# A minibinder on the strands and loops of SsgA

The starting design is a 74-residue minibinder that lies across several strands of SsgA, a sporulation and cell division protein from actinomycetes.

Target sequence: MSAPHPLSDPQAASTALDLDARIVLGETEHVDIPVRLGYCADDPFAVALEFLGQASEAGVWLFSRELLWEGLQRPAGLGDVRIWPPCPCHGRSSLRIHLQGGDGSVLLDLPARQVRRWLRREAFVLVPRGHESGLVDWDGELHSLTG

Starting binder: MSPNIHLLPVNEEEVEIIESPGMQAILEEIVRENPGKFIFVALTEDGLRILVMDDYYSIIRERALSKEELRRLQ

Backbone model:
Amino acid sequence: MSAPHPLSDPQAASTALDLDARIVLGETEHVDIPVRLGYCADDPFAVALEFLGQASEAGVWLFSRELLWEGLQRPAGLGDVRIWPPCPCHGRSSLRIHLQGGDGSVLLDLPARQVRRWLRREAFVLVPRGHESGLVDWDGELHSLTG
Amino acid sequence: MSPNIHLLPVNEEEVEIIESPGMQAILEEIVRENPGKFIFVALTEDGLRILVMDDYYSIIRERALSKEELRRLQ
């Protein structure tokens, strides 16, 4: 069965990536869970992280596509979703995501190479970076000195 | 509680344990010993783990407390 908003919207294009993720509980303690990253051209600034299987009660988390891309390169985010890149010095090849909800947090490890490839080969192909609104990227941050 | 301390999969019972004076004293000591680090607390079947993380959210130190030790802190 297709997604809840299937390709019945002829203006919408979408892509998804199913991943084996880990919920981190310690250096050697984790819970393997399936998740799905989704991107739809109808909501070009956002990606969806959906918990599947035994963790499906955690639902769907929407956050910035650019945040996900930035988090693959350097620590990114200040709100409910924060992302850290692989850390070679600690032998971690995964992308680490901190999801902060009202009742607590989840630390989630995703395979960084698969996420990076999916963004480059699929999400950015649907809507290129900087073209999310069809305008020049004026969302560049206001500088504190110039207000 | 320090803004650097984060709770991993918790419910009301877990919050009460973490907020106890004994547990808070332990957490404050760990924060003091690890300035600038992120602290995560996880409750498991075996007890409680405190995870110390660096700027890249890699675990650099882990401390485990058994259920017995947790009872003594309440």

Binder L7 pairs backbone to backbone with target S105, while binder H6 and F40 rest on target H98. The binder loop from D55 to I59 meets target W84, H90, R92 and R96 and reaches the target loop around G26. All structures and changes in binding described here are predictions, not measurements. Each step mutates the baseline, meaning the best design so far, and only improvements are carried forward.

## The edges near target H90 and E27

The first step combines F38Y and D54Q, and the variant is predicted to engage SsgA less strongly than the baseline. Binder F38 only grazes target R82, while D54, on the binder's third strand, hydrogen-bonds to target H90. The variant cannot be placed reliably, so its new contacts are unknown.

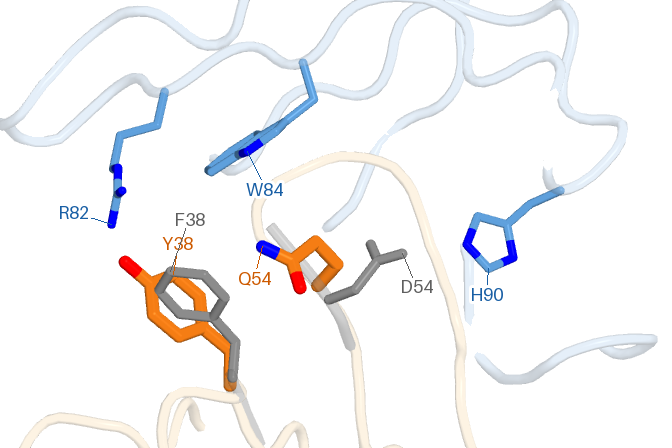
F38Y and D54Q laid onto the baseline pose near target R82, W84 and H90, with old side chains gray, new ones orange and target residues blue. Here and below, any dashes link polar atoms that lie close in one sampled model; only those that persist from model to model count as bonds in the text.

For I59H with E62K, the takeaway is that predicted binding deteriorates. Binder I59 lies against target G26 and E27, and binder E62 hydrogen-bonds to the backbone of that same glutamate, bringing two acids close. Lysine might relieve the repulsion, but no dependable pose emerges to show what either mutation does.

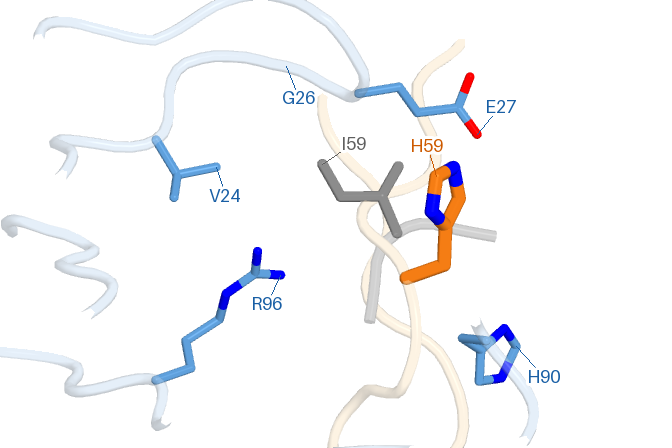
I59H laid onto the baseline pose, with target V24, G26, E27, H90 and R96.

Next is D54H alone, and the computed verdict is a loss. Histidine replaces the aspartate that bonds to target H90, and the binder's placement becomes uncertain. Either the extra bulk or the missing charge could be responsible.

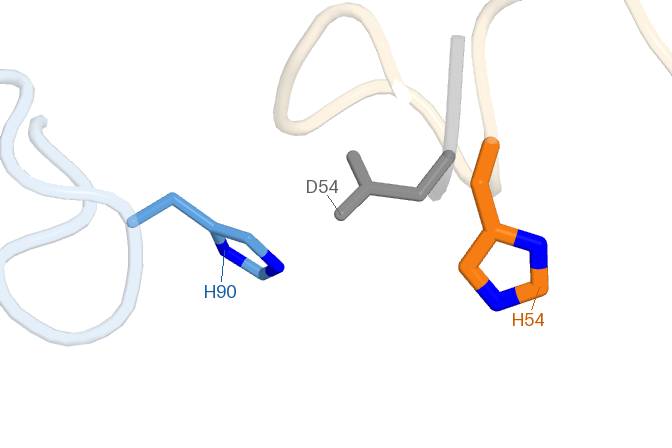
D54H beside target H90.

If D54N with E62N is tested, it should come out behind the baseline. Neutral amides replace the acids that bond to target H90 and the target E27 backbone, again without a clear pose. All three replacements of binder D54 accompany losses, suggesting that aspartate suits this position, though only D54H is isolated.

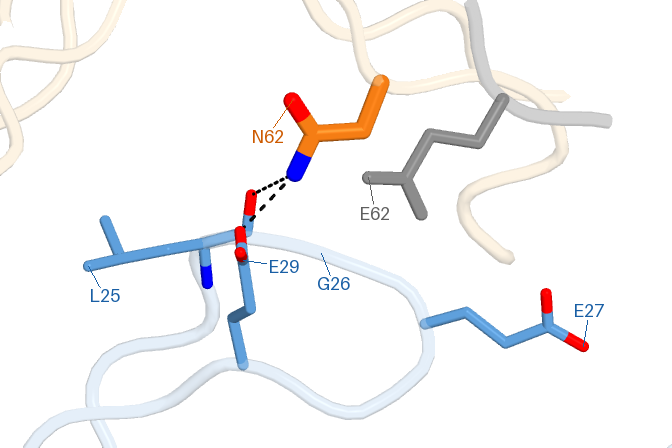
E62N with target L25, G26, E27 and E29.

## The binder's third strand and Y57

After L51I and Y57W, the predicted affinity is lower. Binder L51 rests on target G26. Binder Y57 nestles among target W84, R96, H98 and L107, hydrogen-bonding to H98 and, through backbone, to R96. Tryptophan is larger and lacks the hydroxyl, so it may fit poorly, but two mutations and an unresolved pose leave that open.

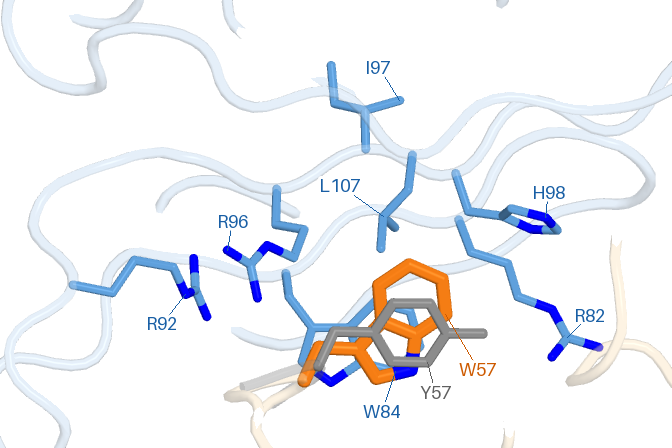
Y57W among target residues including W84, R96, H98 and L107.

The R49Q and Y57Q variant is expected to hold the target less strongly than the baseline. It gives up both the charge that pairs binder R49 with target E29 and the ring of binder Y57. Either loss could matter, and the model cannot say where the glutamines settle.

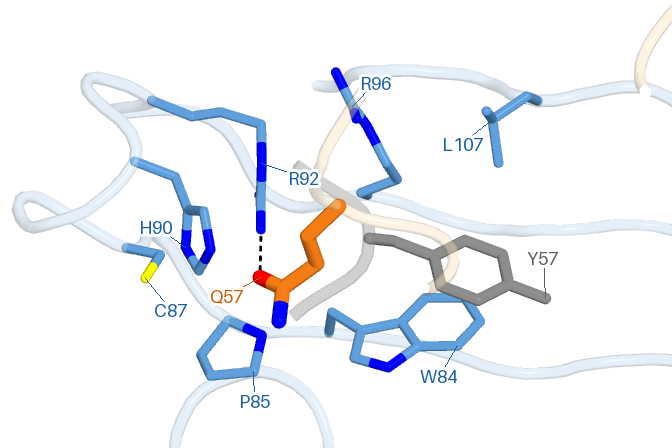
Y57Q with target residues including W84, R92, R96 and L107.

With L51A and M53W, the upshot is that modelled binding deteriorates. These third-strand binder residues originally touch target G26 and L107, respectively. Alanine may leave a gap and tryptophan may crowd its neighbours, although there is no trustworthy pose to check.

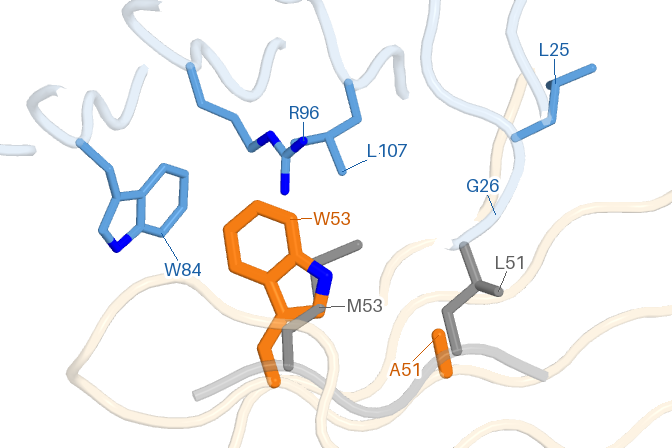
L51A and M53W with target L25, G26, W84, R96 and L107.

## The binder loops facing target R82, H90 and R92

For L8V with S58E, the computed verdict is neutral, so the baseline stays. Binder E58 keeps serine's contact with target H90, adds target C87 and forms a salt bridge with target R92. Meanwhile binder V8 only brushes target S105, where leucine covered S105 and V106, and binder D54 loses its bond to target H90. The gains and losses may cancel.

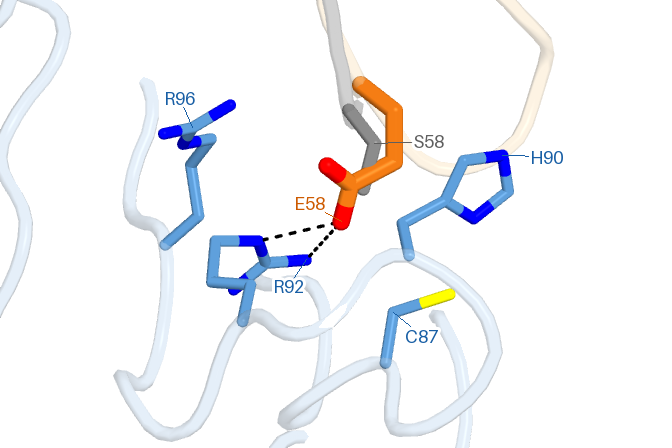
S58E with target C87, H90, R92 and R96.

Put to the test, F38D with S58N should come out far ahead, and this variant becomes the baseline. Binder D38 turns a glancing contact with target R82 into a salt bridge. Binder N58 sits against target C87 and H90 and hydrogen-bonds to H90 and R92. Both offer plausible polar partners to this basic patch, so neither gets sole credit. The gain comes despite binder M53, D54 and I59 losing contact with target L107, H90 and E27, respectively, so the D54 hydrogen bond appears dispensable here.

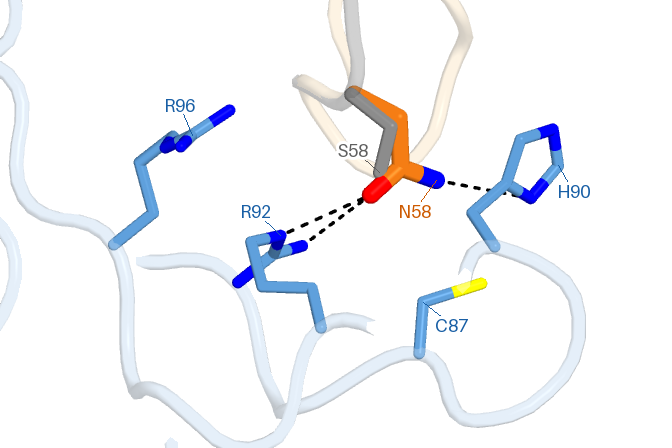
S58N with target C87, H90, R92 and R96.

After D55V and I59Y, the computed affinity is far lower. Binder D55 has a backbone hydrogen bond to target W84, and binder I59 lies on target G26. Branched valine might distort the loop, or tyrosine might be too bulky, but the complex is too uncertain to tell.

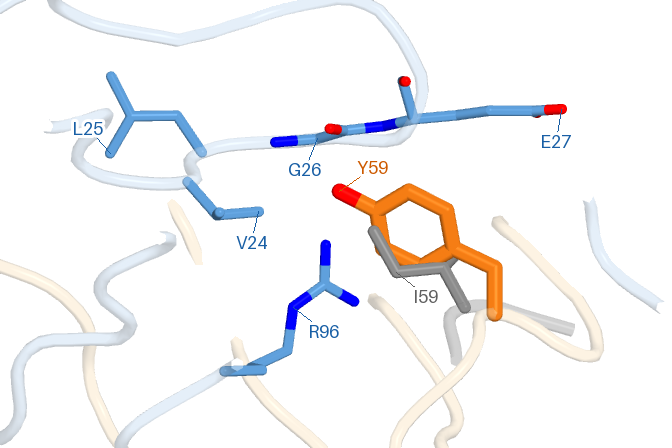
I59Y with target V24, L25, G26, E27 and R96.

The Y57E and E62N variant is predicted to engage less strongly than the baseline. Binder E57 still meets target W84 and R96, but loses tyrosine's packing against target H98 and L107 and its hydrogen bonds to target R82 and H98. Binder N62 no longer bonds to the target E27 backbone. The missing ring is a likely contributor, though it is not tested alone.

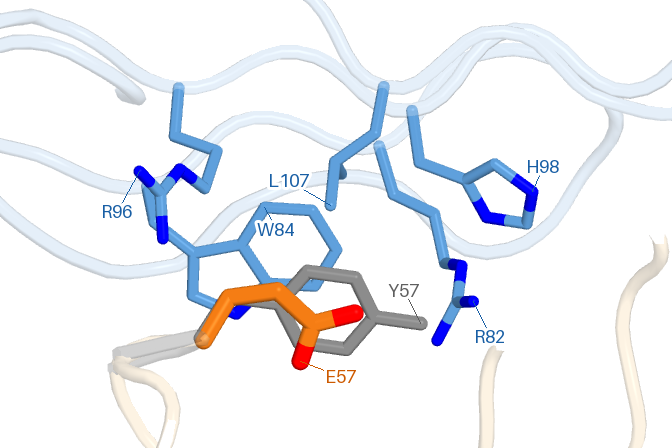
Y57E with target R82, W84, R96, H98 and L107.

The message from N58T is that predicted binding weakens. Threonine still touches target H90, but loses target C87 and the hydrogen bonds to target H90 and R92. Binder M53 and I59 regain their earlier contacts without making up the difference. This single mutation supports a role for asparagine, probably because its longer amide reaches both partners.

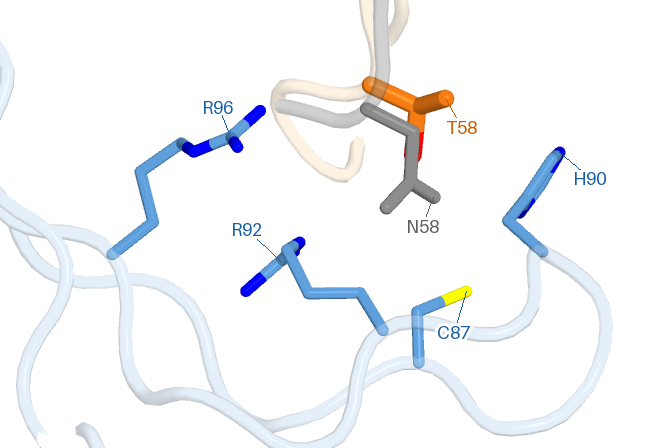
N58T with target C87, H90, R92 and R96.

## The flanks near target D103 and G26

On V15R, the computed verdict is a gain, and it joins the baseline. Valine, in the binder's first helix, has no stable target contact, whereas arginine just reaches target D103. Charge attraction may help, but so faint a contact does not fully explain the result.

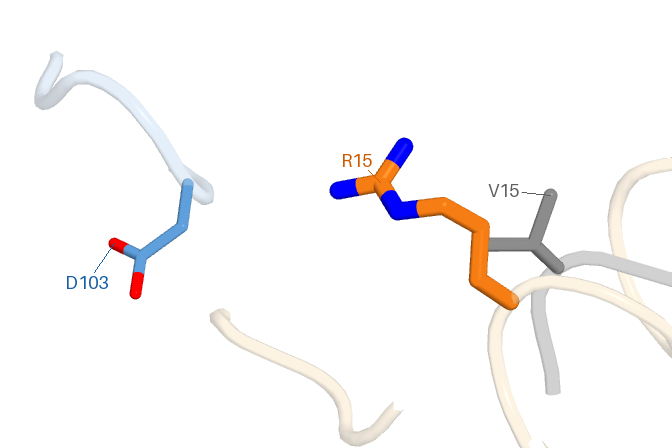
V15R near target D103.

If V10R with I59W is tested, it should fall far behind the baseline. Binder position 10 makes no lasting target contact before or after, and binder W59 lies on target G26 and E27, as isoleucine does in this baseline. Elsewhere, binder Y57 loses its packing against target H98 and binder F40 leaves target S105, while binder L8 and Y56 gain contacts. Tryptophan may displace the loop, but these shifts do not clearly account for so large a drop.

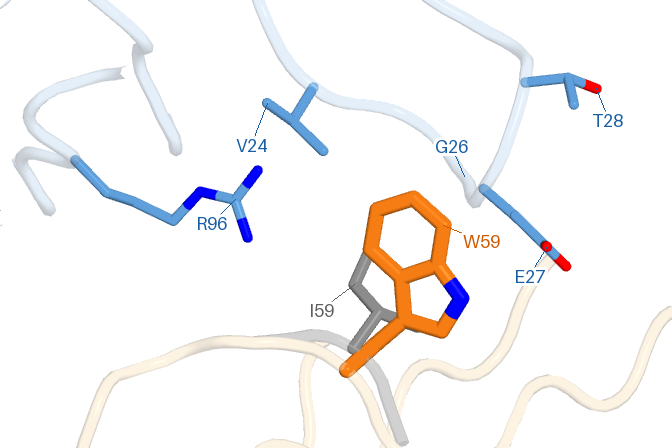
I59W with target V24, G26, E27, T28 and R96.

## The target's strand face and the P75 rim

After H6I and F40L, the predicted affinity is about the same, and neither is kept. Binder I6 rests on target H98 as histidine did. Binder L40 only skims target L107, whereas phenylalanine covered target H98 and S105 through L107. A new hydrogen bond from binder R15 to the target D103 backbone may offset the lost packing.

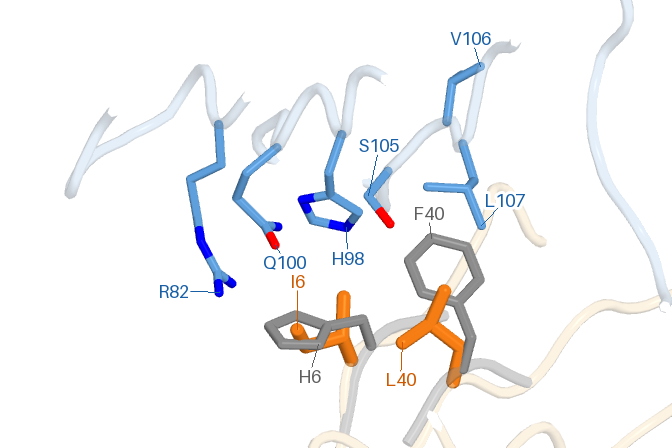
H6I and F40L with target R82, H98, Q100, S105, V106 and L107.

The L43A and Y56D variant is predicted to engage the target more strongly, and both mutations are kept. Binder position 43 has no persistent target contact in either form. Binder D56 retains the backbone hydrogen bond to target R92 but gives up tyrosine's packing against target P75 and P85. Binder L8 picks up target L25 and S105 as binder T44 and F40 release them, and binder R15 bonds to the target D103 backbone. An acid may suit the nearby target arginines, or alanine may let the binder settle differently; this step cannot separate the two.

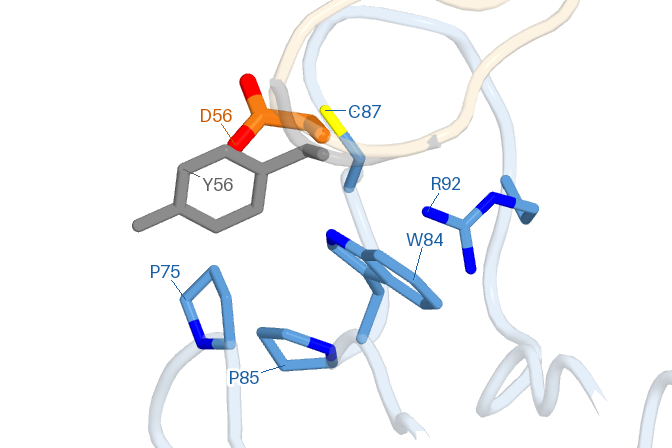
Y56D with target P75, W84, P85, C87 and R92.

## The whole interface

The best design carries V15R, F38D, L43A, Y56D and S58N. It is predicted to bind far better than the start, with a confidently modelled interface.

Final binder: MSPNIHLLPVNEEEREIIESPGMQAILEEIVRENPGKDIFVAATEDGLRILVMDDDYNIIRERALSKEELRRLQ

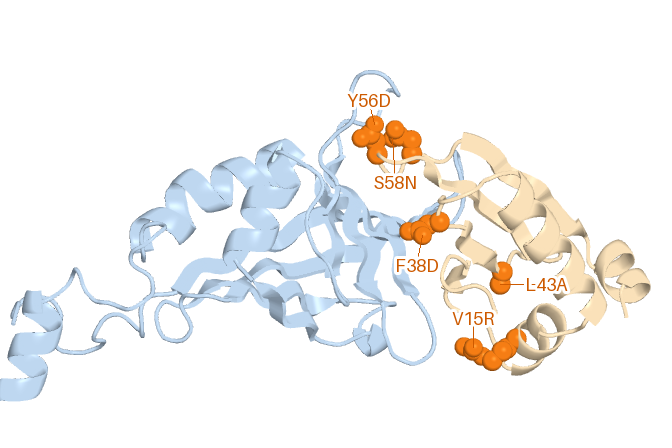
The final complex, with the target pale blue, the binder pale orange and side chains that differ from the start as orange spheres.

The predictions favor an interface built around binder loop 55 to 59. Tyrosine at 57 fits among target W84, R96, H98 and L107, asparagine at 58 bonds to target H90 and R92, and isoleucine at 59 covers target G26 and E27. Aspartates at binder 55 and 56 hold on through backbone hydrogen bonds, with no ring needed at 56.

Around that loop, the favored binder has an acid at 38 facing target R82, arginine at 15 near target D103, and its L7 backbone paired with target S105. Binder positions 6 and 40 tolerate the aliphatic pair tried. The predictions argue against threonine at 58 and histidine at 54. With less certainty, because those mutations come in pairs, they also discourage amides at 54, replacing binder Y57 or E62, and putting an aromatic ring at 59.